Client: An asparagine sits among the leucine, isoleucine and valine side chains on the strands of my target, a DUF503 domain-containing protein from Zooshikella. What does a nanobody need to bind there?

Target: MHIRLIIFSLQLPGCRSLKEKRQRMAGFKDKFGRLSNVAVTESDYHNSHDLAEWNAVIISKDKQTIERITSQIESGLTSMDVVITEVKSEWI

Starting nanobody: EVQLVESGGGLVQAGGSLRLFCAASGFTVSNYVMAWLRQAPGKRREWVALINPNGGTYYADSVKDRFTISRDNAKNTVSLQMNSLKPEDTAIYFCARLIYGARTLWGQGTQVTVSS

This is the structural model for those sequences.
Amino acid sequence: MHIRLIIFSLQLPGCRSLKEKRQRMAGFKDKFGRLSNVAVTESDYHNSHDLAEWNAVIISKDKQTIERITSQIESGLTSMDVVITEVKSEWI
Amino acid sequence: EVQLVESGGGLVQAGGSLRLFCAASGFTVSNYVMAWLRQAPGKRREWVALINPNGGTYYADSVKDRFTISRDNAKNTVSLQMNSLKPEDTAIYFCARLIYGARTLWGQGTQVTVSS
């Protein structure tokens, strides 16, 4: 069983309220937080309307599955008008 | 201030049982992946059990079917029920809120010693 910890640092261009940020990021949480082997949590910038930091924990027996899911999350963020400014990850 | 405090460690004979508790303050445990990890003398820290925000649980192969992680959201605690203990389970057990790198929050650890 492999476990990957990932942090995504994000900018939300044109986002002008916390309500709008939560609506944009709700789609992300709904899409990826429903996967049984993925947990996503906002880990910083809770009171910022145009910055976000999200933590992901991905669990699988197969590292290739984890890498595929990581790529799907990155693509999903890009399609949501969100700019990824930094991605850091580690295996545990 | 965020904090994790473990308790429930001790000395137990092989085959026995022990329950560890982790009390969290300053944040809500059900919003994060919470985990138990352990470190035996001279060995790397290894994960033991995880609980996701949605309640899903995962175990290391070495403890599967013997250990049970659970969460009490009303008390904001995570616990680890350890059954059929073996001398190889001897370690310092840490509760953790898992985030990348230095953002992981750790408790102080609680010693579990299993005598043969």

Consultant: Every structure and binding effect I describe is a computed prediction, with no laboratory measurement behind it. Numbering is sequential along each chain, rather than by an antibody scheme.

At the start, the binder's CDR3 lies against the strands, and its L98 backbone hydrogen-bonds to that asparagine, target N55. Binder R103 forms salt bridges with target D44 and E53. CDR2 meets target I3, S36, A39 and I59, CDR1 meets target T41 and V57, and framework W47 rests on target M1 and I3.

Client: What does Y32L in the binder's CDR1 do?

Consultant: It is predicted to diminish binding. Tyrosine rests against target T41, whereas leucine only grazes it, perhaps for lack of the ring's reach. Contacts shift elsewhere too, and binder R103 loses its salt bridge to target D44. Y32 stays.

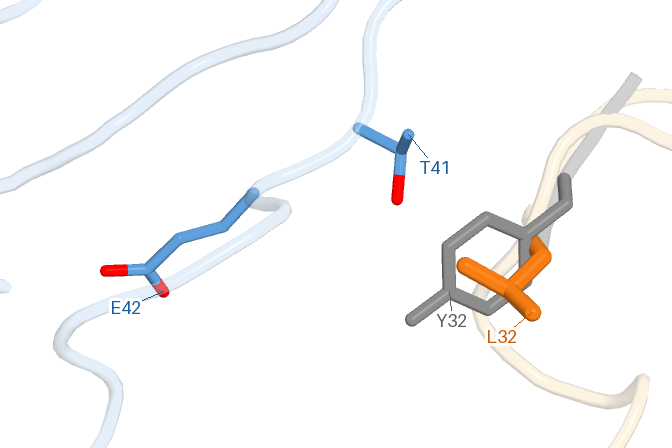
Y32L near target T41 and E42, with the old side chain gray, the new one orange and target residues blue. Only one of the repeated predictions is pictured each time, with dashes for its possible hydrogen bonds; a bond that most other predictions lack is treated as absent in the text.

Client: How about L50I in CDR2 with L98Y in CDR3?

Consultant: The predicted effect is strongly negative. Binder L50 contacts target I3 and I59, while L98 contacts target L5 and I92. The mutant has no reliable placement, so its contacts are unknown. Altered branching or a bulky ring might disturb these hydrophobic fits, but neither edit can be singled out.

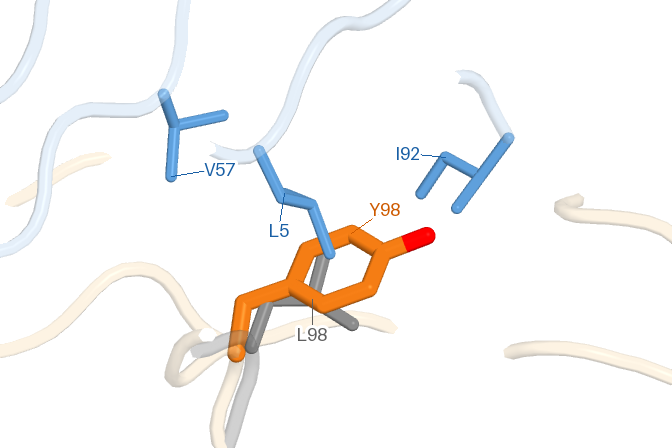
L98Y laid onto the earlier design's pose, near target L5, V57 and I92.

Client: And P53W in CDR2?

Consultant: Predicted affinity is lower. The compact proline sits against target A39, and with tryptophan the binding position becomes uncertain. The large ring may not fit, or the loop may need proline's rigidity.

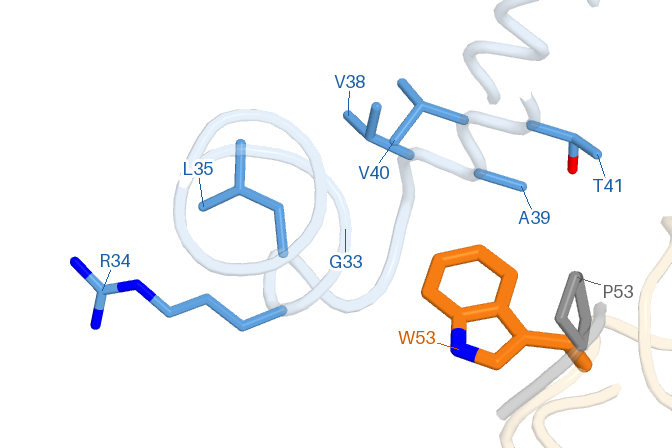
P53W beside target A39 and its neighbours V38 and V40.

Client: What happens with I99T and G101K in CDR3?

Consultant: The pair is predicted to be damaging. Binder I99 leans on target N55, and the G101 backbone hydrogen-bonds to target E90. No trustworthy arrangement emerges for the mutant, so lost nonpolar surface and lost glycine flexibility are only possible explanations.

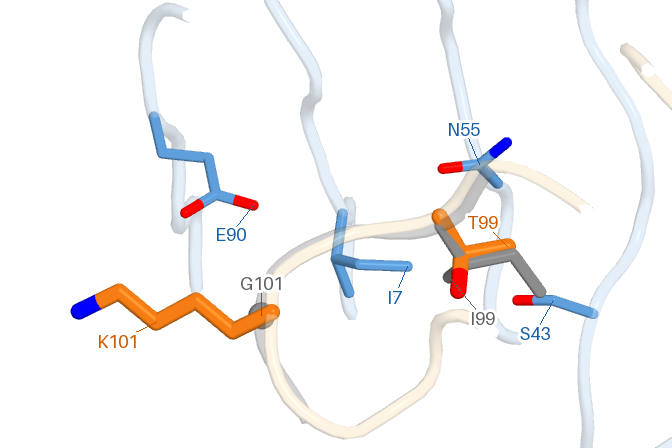
I99T and G101K with target I7, S43, N55 and E90.

Client: Suppose L50I is paired with Y100S in CDR3?

Consultant: Predicted affinity is far lower, leaving the start as the best design so far. Binder Y100 spans target I7, K88, S89 and E90. Serine probably cannot cover that surface, although the mutant cannot be placed with confidence and L50I may contribute.

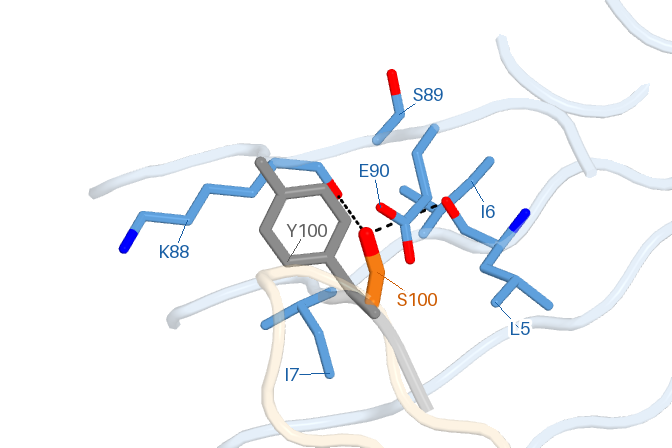
Y100S among target L5, I7, K88, S89 and E90.

Client: What about N52T and Y58F, both in CDR2?

Consultant: Together they are predicted to boost binding greatly, and both carry forward. Binder position 52 trades faint contact with target S36 and A39 for faint contact with I59. Without its hydroxyl, binder residue 58 gives up a hydrogen bond to the target's S36 backbone, but the ring keeps target I59 and adds N37.

Elsewhere, binder N54 gains a hydrogen bond to the target's G33 backbone, and binder Y100 reaches target L5. I infer that CDR2 settles more favorably, though the credit cannot be divided.

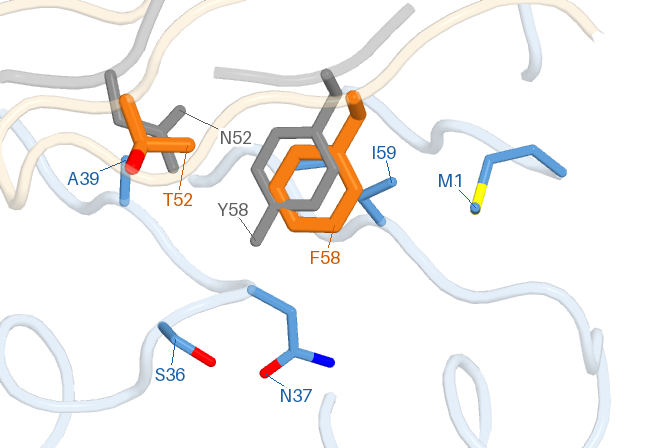
N52T and Y58F near target M1, S36, N37, A39 and I59.

Client: From there, how do V33F in CDR1 and R103K in CDR3 fare?

Consultant: They are predicted to be severely damaging. Binder V33 touches target V57, and phenylalanine adds target V38, A39 and I59. Lysine keeps arginine's salt bridges to target D44 and E53. These contacts do not explain the drop, though the ring may crowd the interface.

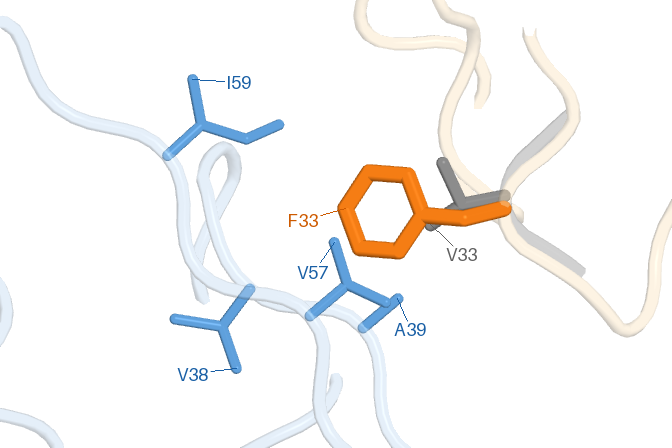
V33F facing target V38, A39, V57 and I59.

Client: And L50F alone?

Consultant: It is predicted to diminish binding sharply. Phenylalanine meets target I3 and I59 just as leucine does, but binder Y100 loses its contact with target L5 and a backbone hydrogen bond to target N55. Extra bulk in CDR2 seems to unsettle CDR3.

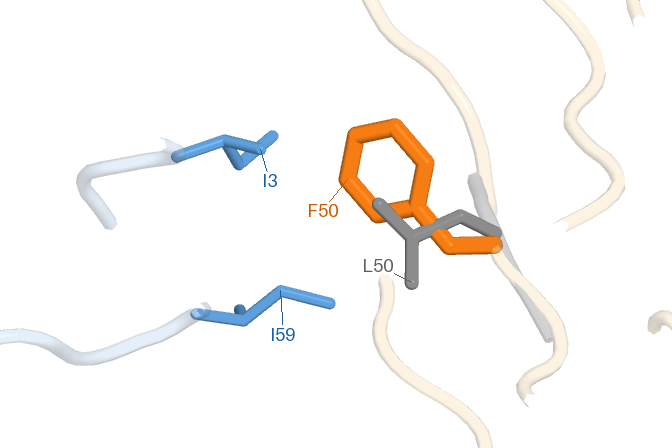
L50F next to target I3 and I59.

Client: What of L50V with Y59R, also in CDR2?

Consultant: The predicted effect is positive, making this the best design so far. Valine keeps target I3 but lets go of I59. Binder R59 brushes target M1, where tyrosine has no lasting contact, and binder F58 gains target S36. A smaller residue at 50 may let the loop settle closer, but the arginine could also matter.

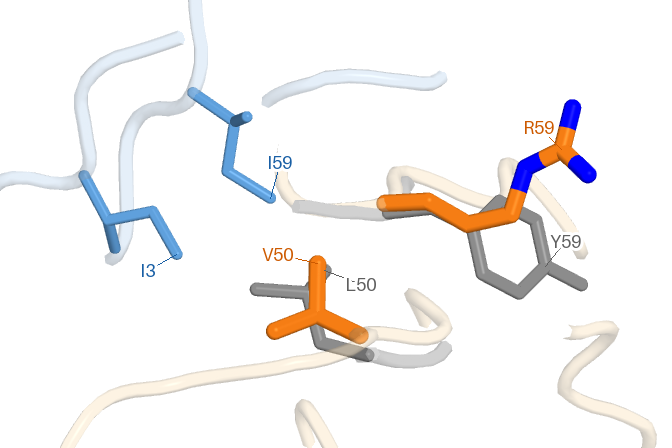
L50V and Y59R with target I3 and I59.

Client: How does CDR3 take I99Y with Y100T?

Consultant: Predicted affinity is much lower. Binder Y99 keeps target N55 and adds S43. T100 keeps target L5, I7 and E90 and adds I6, but loses K88, S89 and the backbone hydrogen bond to N55. Framework K64 also approaches the like-charged target K61. A ring at 99 apparently cannot stand in for one at 100.

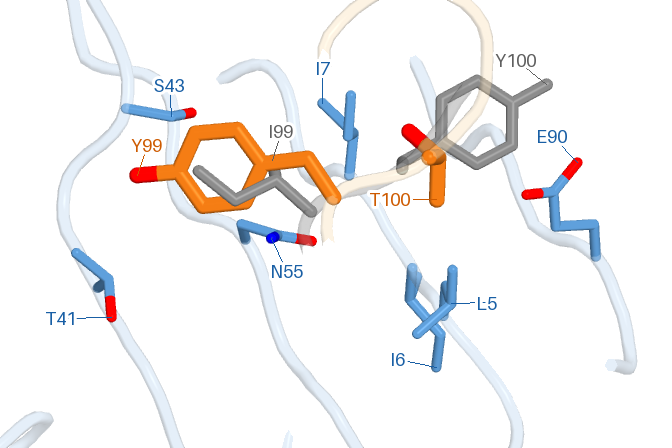
I99Y and Y100T near target L5, I7, S43, N55 and E90.

Client: What if F58Y and R59Y restore the original CDR2 tyrosines?

Consultant: The predicted effect is negative. Binder Y58 regains its hydrogen bond to the target's S36 backbone but loses N37, while binder residue 59 still only skims target M1. Binder N54 also loses a hydrogen bond to the target's L35 backbone, so one bond may come at the expense of another.

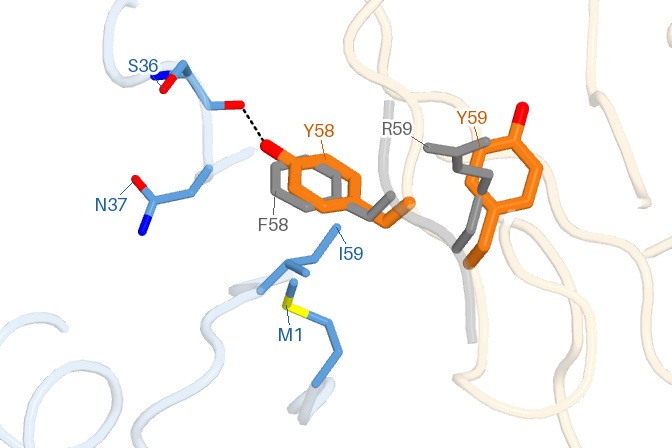
F58Y and R59Y beside target M1, S36, N37 and I59.

Client: And I99L by itself in CDR3?

Consultant: That edit is predicted to be advantageous and joins the best design so far. Both side chains lie against target N55, so the contacts leave the gain unexplained. Leucine branches farther from the backbone, which may suit the loop better.

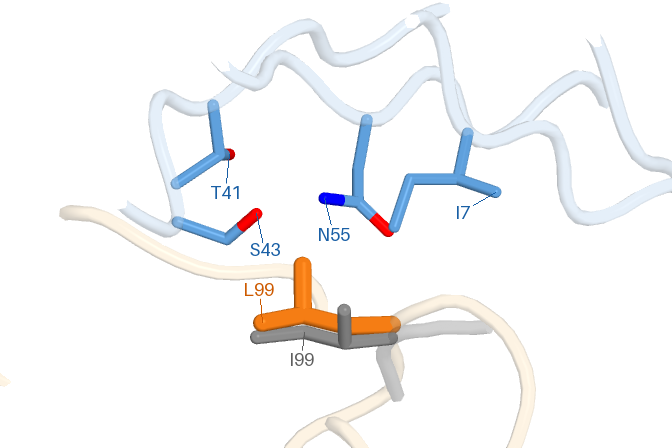
I99L with target I7, T41, S43 and N55.

Client: What comes of Y32R in CDR1 plus Y100N in CDR3?

Consultant: This mutant is predicted to diminish binding greatly. It removes the ring on target T41 and the ring spanning target L5, I7 and K88 through E90, and no dependable binding position remains. Polar replacements probably cover those surfaces poorly.

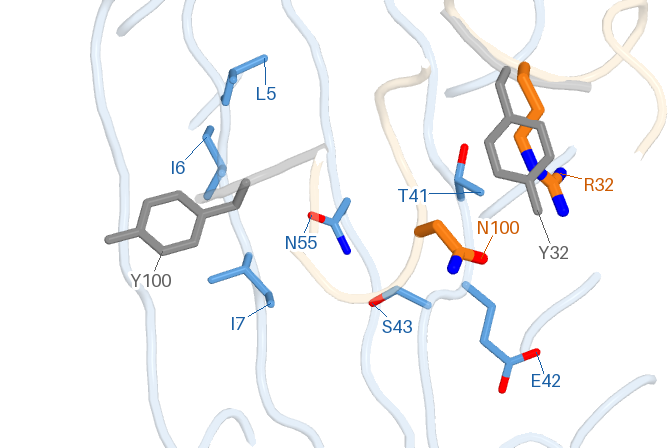
Y32R and Y100N laid onto the earlier design's pose, near target L5, I7, T41 and N55.

Client: How about N31T in CDR1?

Consultant: It is predicted to be tolerated, with essentially no change, and is not carried forward. Although the binder's N31 backbone hydrogen-bonds to target T41 at the start, either residue now only grazes it, which may explain the indifference.

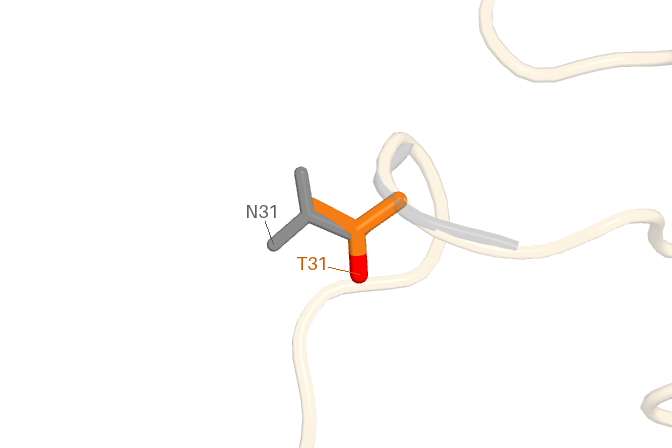
N31T, with no target residue close enough to be drawn.

Client: What about V33I in CDR1 with Y100H in CDR3?

Consultant: The predicted effect is strongly negative. Isoleucine keeps target V57 and adds A39. Histidine retains tyrosine's partners, including the backbone hydrogen bond to target N55, and adds target I6. No lost contact accounts for this. Histidine may be too polar, or position 33 may resist enlargement.

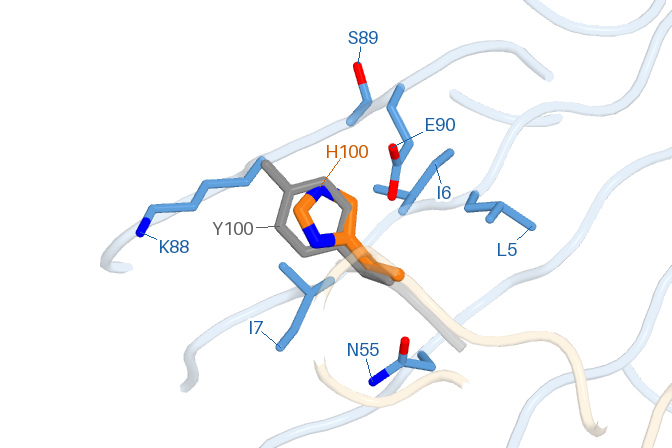
Y100H among target L5, I6, I7, N55, K88, S89 and E90.

Client: And T52H with G56S in CDR2?

Consultant: They are predicted to be highly damaging. In the best design so far, binder T52 hydrogen-bonds to the backbone of target S36, which binder G56 lightly touches. The mutant's placement is unresolved, but larger side chains could plausibly disrupt this close approach.

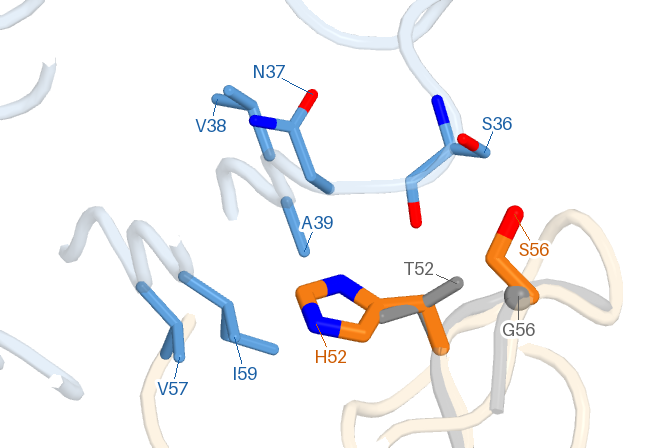
T52H and G56S laid onto the earlier design's pose, near target S36, N37, A39 and I59.

Client: Which design comes out best overall?

Consultant: The one carrying L50V, N52T, Y58F, Y59R and I99L. Its predicted affinity is far higher than the start's, and its interface is modelled with confidence.

Final nanobody: EVQLVESGGGLVQAGGSLRLFCAASGFTVSNYVMAWLRQAPGKRREWVAVITPNGGTFRADSVKDRFTISRDNAKNTVSLQMNSLKPEDTAIYFCARLLYGARTLWGQGTQVTVSS

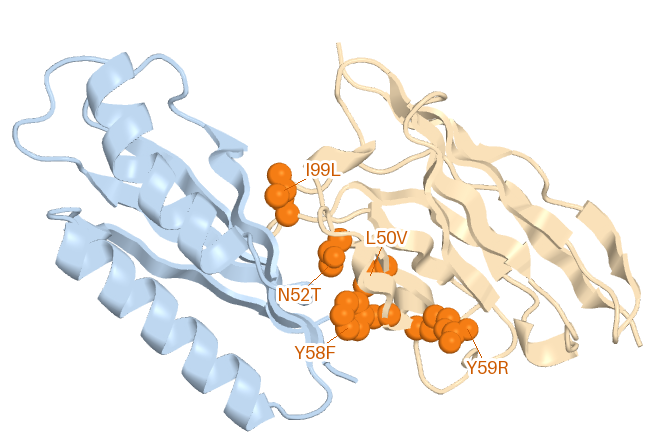
The whole final complex, with the target pale blue, the binder pale orange and side chains that differ from the start as orange spheres.

Client: So what does this target want from a binder?

Consultant: The predictions favor hydrophobic cover over its strands, with hydrogen bonds to nearby backbone. In the binder's CDR3, that means tyrosine at 100 across target L5, I7 and K88 through E90, and leucine at 99 against target N55. Binder L98 covers target I92, G101 bonds to target E90, and R103 pairs with the target's acidic D44 and E53, though no mutant isolates these three.

In CDR2, they favor compact V50 on target I3, P53 on target A39 and F58 against target M1, S36, N37 and I59. The binder's polar T52 and N54 bond to the target backbone from G33 to S36. Binder Y32, V33 and W47 complete the cover, while position 31 accepts asparagine or threonine.

They argue against large rings at binder positions 50 and 53, and against leucine at 32. Replacing Y100, enlarging V33 or substituting G56 or G101 also looks risky, although that evidence comes only from paired edits. Touching more target residues does not by itself raise predicted affinity.